Substitutions in an antibody Fv against a retroviral RNase H domain

The starting design was an antibody Fv modelled against the RNase H type-1 domain of the sheep pulmonary adenomatosis virus Gag-Pro-Pol polyprotein, with VH mainly on its strands and loops and VL mainly on its helices. All structures and binding outcomes here were computed, not measured.

Target: IPEATLIFTDGSSNGTAALIINHQTYYAQTSFSSAQVVELFAVHQALLTVPTSFNLFTDSSYVVGALQMIETVPIIGTTSPEVLNLFTLIQQVLHCRQHPCFFGHIRAHSTLPGALVQGNHTADVLTKQVFF

Starting design: VH: QVQLQQSGPRLVRPSQTLSLTCAISGDSVSSSLVIWSWIRQSPSRGLEWLGRTHYLNEWSDDYAVSVKSRITVNPDTSRNQFTLQLNSVTPEDTALYYCARVSNQDNSFSFIFDYWGQGTLVTVSS VL: QSALTQPASVSGSPGQSITISCTGTSSDFENFFGVSWYQQHPDKAPKVLLYEVSRRLSGVSSRFSGSKSGNTASLTISGLQAEDQADYHCSSRLFLLRFVFGGGTKLTVL

A model of the two together, with the target as the first chain:
């Protein structure tokens, strides 16, 4: 999305979700034990906190895959009440948003903000994407 | 140091538009991830958040459901201020009106109302 | 209307501890939103005491503490003092940077 806010998530935190928004790092502490769920929590925080258009990049293939399926998945295959509730909240926020958002999966060893700022490199590192 | 200075009329007749202004010093109305809000307070309802304006690469405004059909909050970057317009007022809109800055703390996702204007008591009466 | 419910008033004697509750629906207090607490003396604007349920703003006395259980957040004031007599408000963030306040609690120090 042109001129939209650029957001990155940091998947290396143990139970801590990190987002880089406008070149500033923000943190939220969670009790989740799965790095995949912590990354999904970071996406939820971005959706809640950035009401305007954004492009979000993550090294979590699980997150982008879950988002691709979010509107068609009745919550099947998960038994965790915490994860089920998180999916529900994401669905609700996506329904309430008035500005578009983009989510892209980048390979884990790709250079994070620097590579994406260079433009030409972005197409080489995206493996999954979804637009809302 | 951030300071918020309010101005506007203290008496408004029913059915008219209430207009208030909040002038900002020590910060910018277009600061990223900073939210500029209006809140009112009455004995019967306590504190009531009314709406906000917010800039992050583009402007976004949102309002409390109770007033959404009658309210507008507008930024003015050239004067570094933001305004409240509340249309079609009734005596139930009589309240002490505050403007406030909302910002996050310690690089967290917790947003607090950290600076408030001095308050403007607005009476809606015939 | 307010999605956060507080008692209208509480009272205590100097030296006692008191607790003020703030109860919301599950959508307001899911594990992903913090609660903030504000103190307001007469004729003054509110000032923040706590954020993220239990974190004190710099300069706030350790006599103020916060907790949350389920859909109820609590502000506890220990060693109650006359200057603690004020109105207390809870607040929470909703989706897309909307906000809500509780109805407020008047604390009287006897």
């Amino acid at each position: 999305i042109p001129e939209a806010t650029l957001i990155f998530t940091d998947g290396s935190s143990n139970g801590t979700a990190a987002l880089i928004i406008n070149h500033q790092t923000y943190y939220a502490q969670t009790s989740f034990s799965s790095a995949q769920v912590v990354e999904l929590f970071a996406v939820h925080q971005a959706l809640l906190t950035v009401p305007t258009s954004f492009n979000l990049f993550t090294d979590s293939s699980y997150v982008v895959g879950a988002l691709q399926m979010i509107e068609t998945v009745p919550i099947i295959g998960t038994t965790s009440p915490e994860v089920l509730n998180l999916f529900t909240l994401i669905q609700q926020v996506l329904h309430c948003r008035q500005h578009p958002c983009f989510f892209g999966h980048i390979r884990a060893h790709s250079t994070l903000p620097g590579a994406l700022v260079q433009g030409n490199h972005t197409a080489d590192v995206l493996t999954k994407q979804v637009f809302f | 140091q951030v300071q918020l200075q309010q101005s506007g009329p203290r008496l408004v007749r029913p059915s008219q538009t209430l207009s208030l202004t909040c002038a900002i010093s020590g910060d910018s109305v277009s600061s990223s991830l900073v939210i500029w809000s209006w809140i009112r307070q009455s004995p019967s309802r306590g504190l009531e958040w009314l709406g906000r304006t917010h800039y992050l690469n583009e402007w976004s405004d949102d309002y409390a459901v109770s007033v959404k059909s009658r309210i507008t909050v507008n930024p003015d970057t050239s004067r570094n201020q933001f305004t409240l317009q509340l249309n079609s007022v009734t005596p139930e809109d009589t309240a002490l009106y505050y403007c406030a800055r909302v910002s996050n703390q310690d690089n967290s996702f917790s947003f607090i109302f950290d600076y408030w204007g001095q308050g403007t008591l607005v009476t809606v009466s015939s | 209307q307010s999605a956060l419910t507080q008692p209208a008033s509480v009272s205590g004697s100097p030296g006692q501890s008191i607790t003020i509750s703030c109860t919301g629906t599950s959508s307001d207090f899911e594990n992903f939103f913090g609660v903030s607490w504000y103190q307001q003396h007469p004729d003054k604007a509110p000032k923040v005491l706590l954020y993220e349920v239990s974190r004190r703003l710099s300069g706030v006395s350790s006599r103020f503490s916060g907790s949350k259980s389920g859909n109820t957040a609590s502000l506890t004031i220990s060693g109650l003092q006359a200057e603690d007599q004020a109105d207390y408000h809870c607040s929470s963030r909703l989706f897309l940077l909307r906000f809500v306040f509780g109805g407020g609690t008047k604390l009287t120090v006897l």

Numbering is sequential along each chain. Binder residues are marked VH or VL, and unmarked residues are the target's.

VH F109 in CDR-H3 lay against a patch including L19, I21 and Y26, while VH L56 in CDR-H2 met T5, N22 and V50. In CDR-L3, VL F95 and VL L96 covered L48 and V93, and VL R93 hydrogen-bonded to T49. Each round was built on and compared with the reference, the best design so far.

1. When VH E58D, VH N104P and VH F109Y were made, predicted recognition deteriorated sharply, and they were dropped. VH E58 had hydrogen-bonded to S53, and both CDR-H3 residues had touched Y26. The variant could not be placed reliably, leaving its contacts unknown. Proline may have distorted the loop, or the shorter acid may have missed S53.

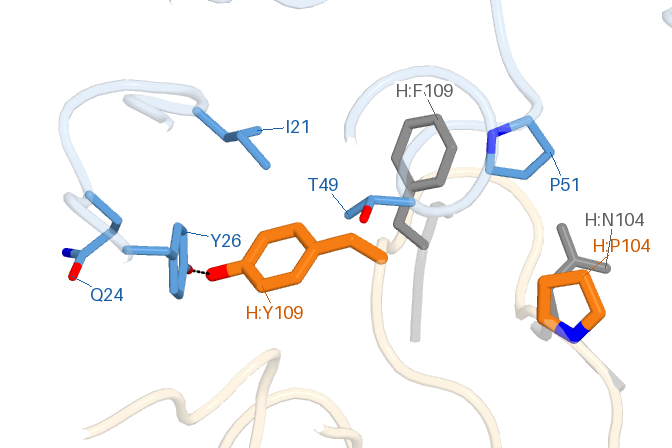
VH F109Y and VH N104P near I21, Y26 and T49, with the old binder laid onto the new pose (old side chains gray, new orange, target residues blue). In every panel, a dashed line is a polar contact in that particular model; the text follows the consensus of the predictions, so the two can differ.

2. What VH F109L with VL F32P produced was about the same predicted binding, so the reference stayed. Leucine kept only L19 and Y26 from the ring's broad footprint, and proline gave up F41, H44 and L86. New L48 contacts from VL N31 and VL R93 may have compensated.

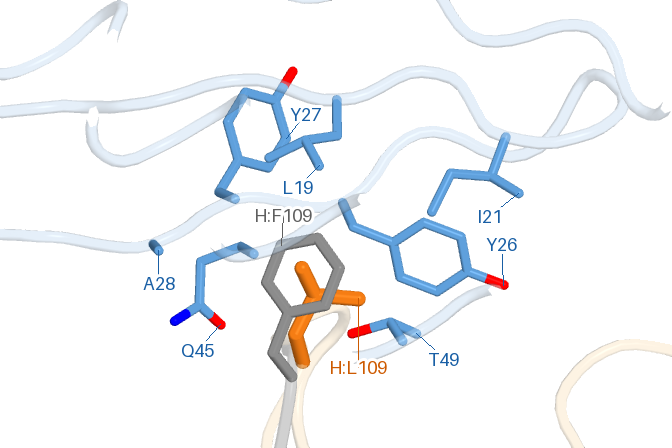
VH F109L beside L19, I21, Y26 and T49.

3. With VH F109L, VL N31D and VL F95R, predicted binding got better, and this became the reference. Leucine again met L19 and Y26. VL D31 hydrogen-bonded to Q45 and touched L48, where asparagine had made no lasting contact. VL R95 kept phenylalanine's packing against L48, Q92 and V93 and added a hydrogen bond to Q92. Arginine's long stem and polar tip plausibly suited that mixed surface, though its contribution was not isolated.

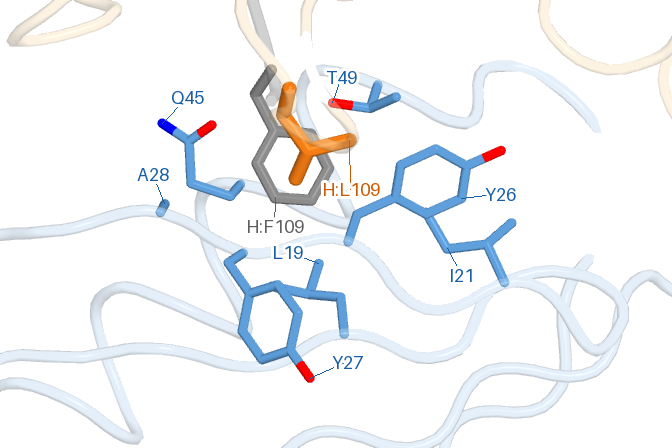
VH F109L among L19, Y26, Y27 and Q45.

4. Put simply, VL R93I with VL R95Y made the modelled binder stick less tightly, and neither was kept. Isoleucine could not replace VL R93's hydrogen bonds to Q45 and T49. Tyrosine lay against V93 and C96 but lost L48 and Q92. The missing polar links probably mattered.

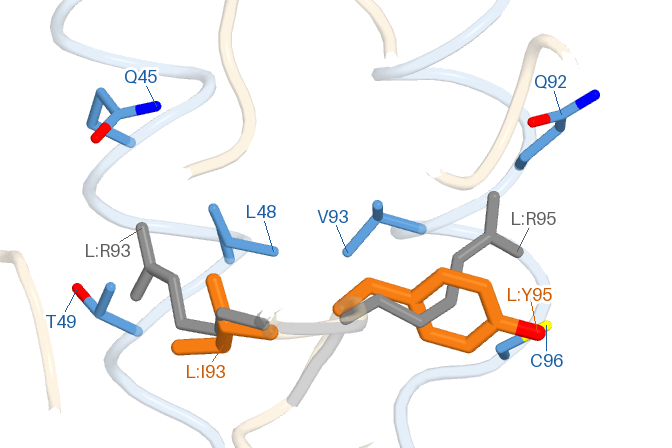
VL R93I and VL R95Y with Q45, T49, Q92 and V93.

5. Next came VH L56N with VL L96A: predicted affinity worsened greatly, and the reference stood. Asparagine hydrogen-bonded to T5 and N22 but surrendered leucine's packing, including V50. Alanine kept the backbone bond to L48 while losing P51, C96 and R97. Shedding nonpolar surface at both sites may have been too costly.

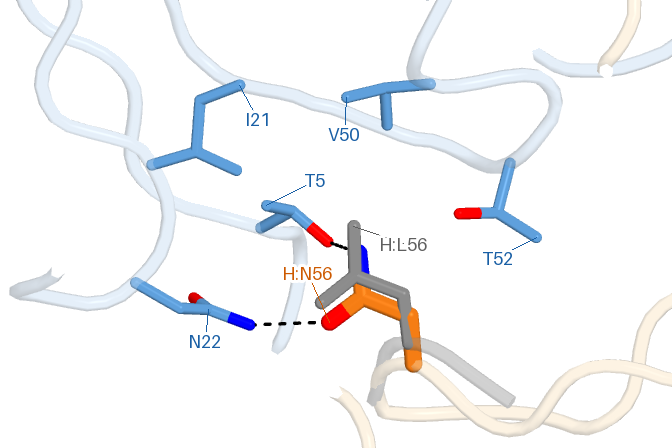
VH L56N near T5, N22 and V50.

6. Once VH L56I and VL L97G were made, predicted recognition continued essentially unaltered, and neither was adopted. Isoleucine preserved packing against T5 and V50, as a similarly sized aliphatic residue might. Glycine lost T49 and P51 but retained the backbone bond to L48, which needs no side chain.

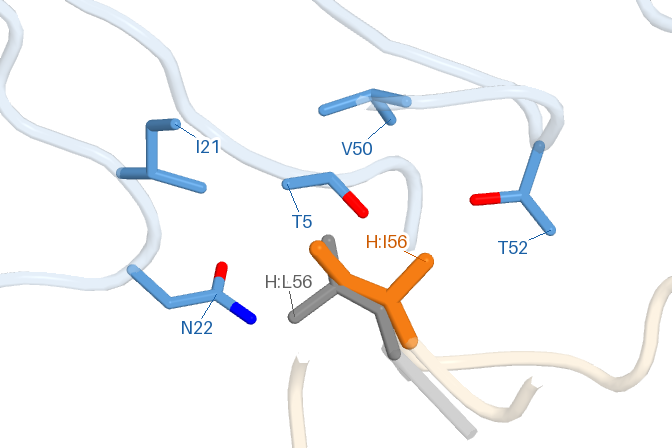
VH L56I beside T5, V50 and T52.

7. What VH S32D with VL L96A gave was slightly tighter predicted binding, and both were carried forward. Aspartate, like serine, only grazed N22. Alanine again kept just its backbone bond, while VH L33 gained T49 and VH L56 gained I21. The source of the gain was unclear, but tolerance of alanine here made VH L56N the likelier problem in round 5.

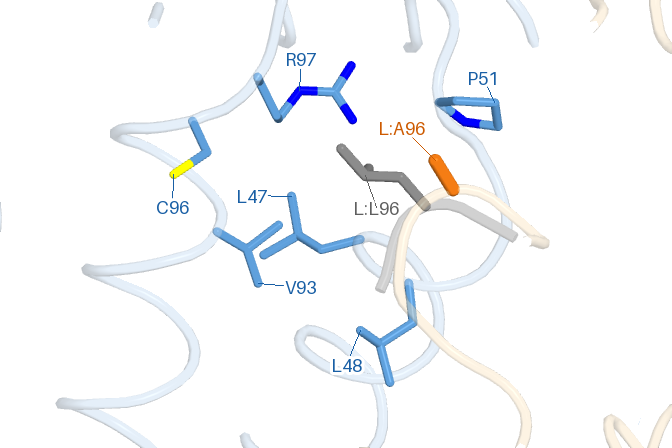
VL L96A with L48, P51, C96 and R97.

8. When it came to VH L56F, VL D31I and VL R95I, predicted binding got far worse, and the set was discarded. Phenylalanine retained leucine's partners, T5, I21 and V50. VL I31 abandoned Q45 and L48 for a patch around L86 and L89, and VL I95 traded L48 for C96. VL E30 also lost its hydrogen bond to H44. Extra nonpolar contact apparently could not replace the polar bonds along that helix.

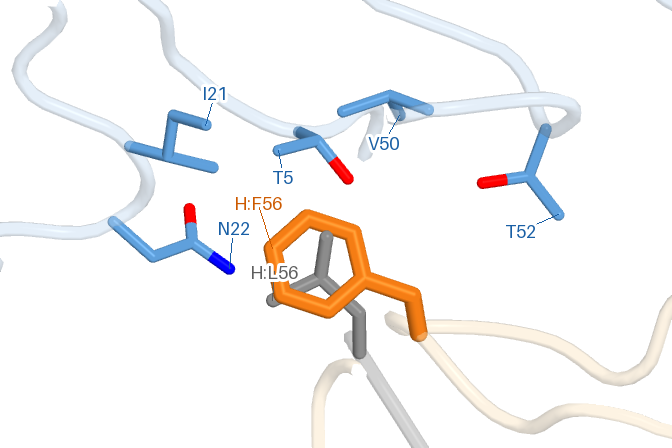
VH L56F near T5, I21 and V50.

9. In short, VH L56I with VL F32P slightly loosened predicted binding, leaving the reference in place. This time isoleucine held T5 but lost I21 and V50. Proline touched F41, whereas the ring had reached target F32, L86 and L89. Thinner packing at either site could explain the dip.

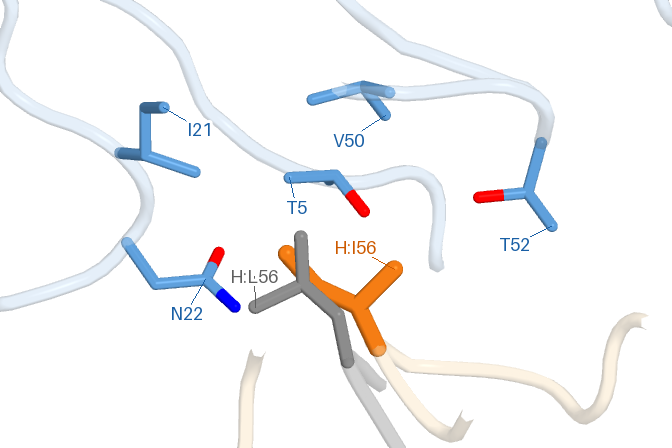
VH L56I with T5, I21 and V50.

10. This round tried VL E30G, VL F32P and VL R93P: predicted affinity fell steeply, and none was retained. Glycine bonded to H44 through its backbone but lost glutamate's packing against H44, L48 and L89. VL P32 kept only L89, and VL P93 lost the bonds to Q45 and T49. Glycine and proline may also have unsettled the loops.

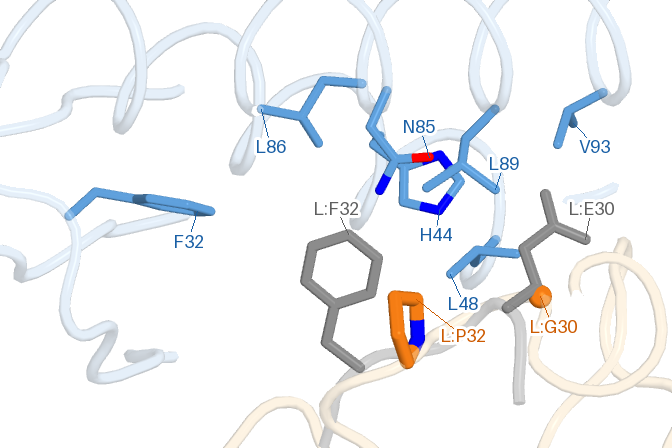
VL E30G and VL F32P near H44, L48, L86 and L89.

11. When VH I35L and VH S108R went in, predicted recognition improved, giving a new reference. Neither residue at VH position 35 consistently touched the target. Serine had skimmed Y26 and Y27, and arginine extended that faint contact to A28 and Q29. The contacts did not really explain the gain.

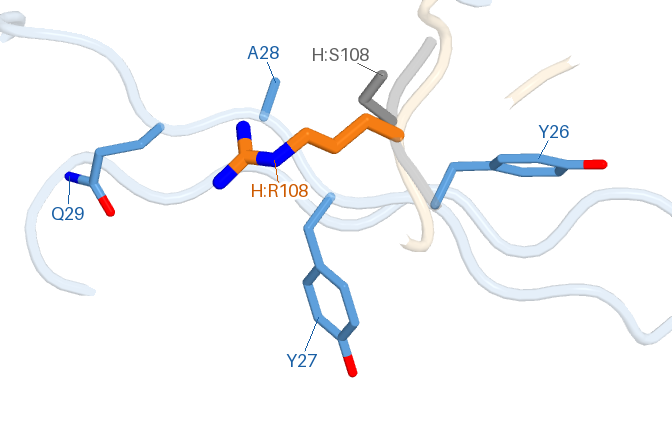
VH S108R alongside Y26, Y27, A28 and Q29.

12. What VH L109Y with VL F33S yielded was slightly weaker predicted binding, so both were dropped. Tyrosine added L19, I21 and T49 to leucine's Y26 contact and hydrogen-bonded to T49. Serine, however, gave up phenylalanine's packing against T30 and F41, which may have outweighed those additions.

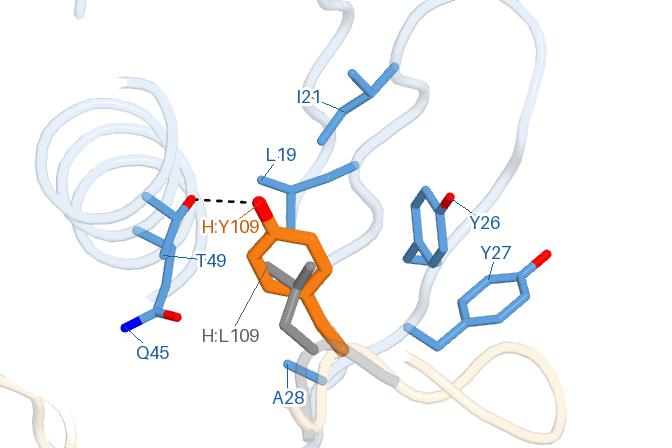
VH L109Y among L19, I21, Y26 and T49.

13. As for VL F33R with VL R95I, predicted binding got worse, and the reference held. VL R33 kept F41 and bonded to Q45 but lost T30. VL I95 retained L48 and V93 but lost Q92, which again hinted that arginine's reach and polar tip were useful there.

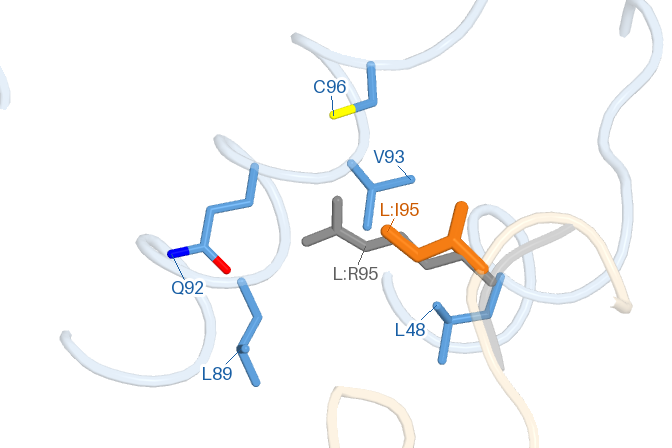
VL R95I beside L48, Q92 and V93.

14. Put plainly, VH L35I, VL E30A and VL F32P weakened the modelled grip and were not kept. VH position 35 remained out of steady contact. Alanine could not make glutamate's hydrogen bond to H44, and proline lost F41, L86 and L89, so a loosened CDR-L1 was the likely cause.

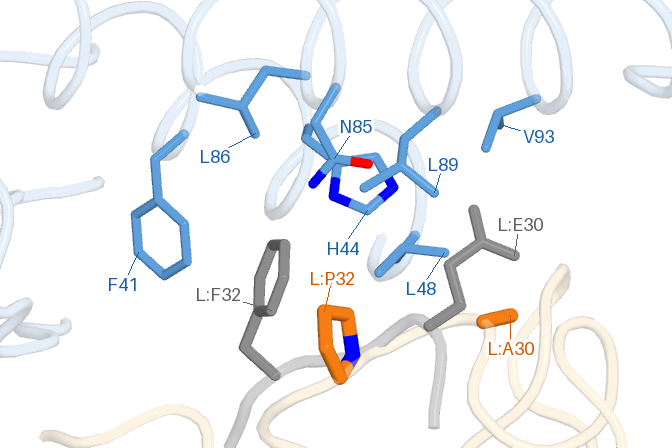
VL E30A and VL F32P with F41, H44, L48 and L89.

15. For VH R108L, VL E30G and VL D31N, predicted affinity worsened, and the reference was unchanged. Leucine settled against Y27, which arginine had only brushed. Both VL positions disengaged, losing H44, Q45 and L48. Even the similarly shaped asparagine did not reproduce aspartate's contacts, although the neighboring glycine may have contributed.

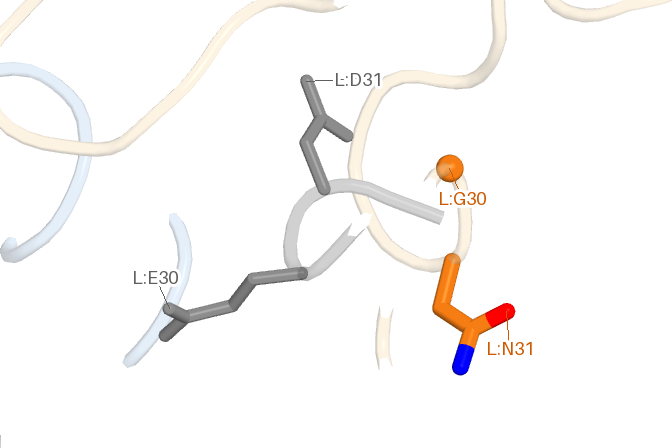
VL E30G and VL D31N, with the old binder laid onto the new pose and no target residue near enough to draw.

The best design came from round 11 and was predicted to bind far better than the start, with a confidently modelled interface. It carried VH S32D, VH I35L, VH S108R, VH F109L, VL N31D, VL F95R and VL L96A.

Final design: VH: QVQLQQSGPRLVRPSQTLSLTCAISGDSVSSDLVLWSWIRQSPSRGLEWLGRTHYLNEWSDDYAVSVKSRITVNPDTSRNQFTLQLNSVTPEDTALYYCARVSNQDNRLSFIFDYWGQGTLVTVSS VL: QSALTQPASVSGSPGQSITISCTGTSSDFEDFFGVSWYQQHPDKAPKVLLYEVSRRLSGVSSRFSGSKSGNTASLTISGLQAEDQADYHCSSRLRALRFVFGGGTKLTVL

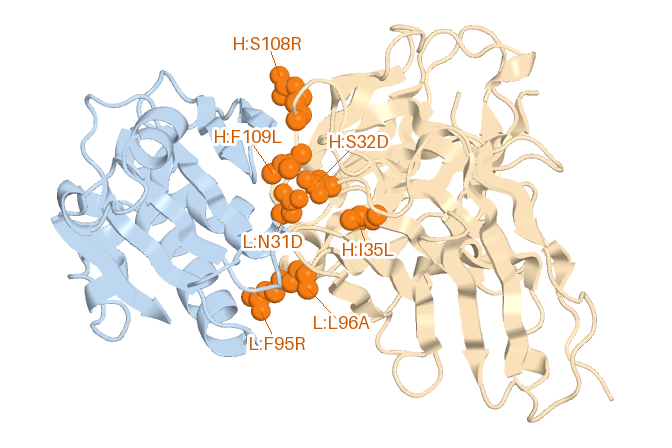
The final complex, with the target pale blue, the binder pale orange and side chains that differ from the start as orange spheres.

Because substitutions always came in groups, preferences at single positions remained inferences. Along the helices, the predictions favored charged side chains that hydrogen-bonded around the nonpolar L48: VL E30 to H44, VL D31 to Q45, VL R93 to Q45 and T49, and VL R95 to Q92. They also favored aromatic rings at VL positions 32 and 33 near F41, and an aliphatic residue, preferably leucine, at VH position 56 against T5 and V50. VH L109 sufficed against Y26, as did VL A96, while VH L35 and VH R108 helped as a pair. The predictions disfavored sets that swapped the charged VL residues for nonpolar ones or glycine, or that put asparagine at VH position 56. No set introducing proline into a contact loop improved predicted binding.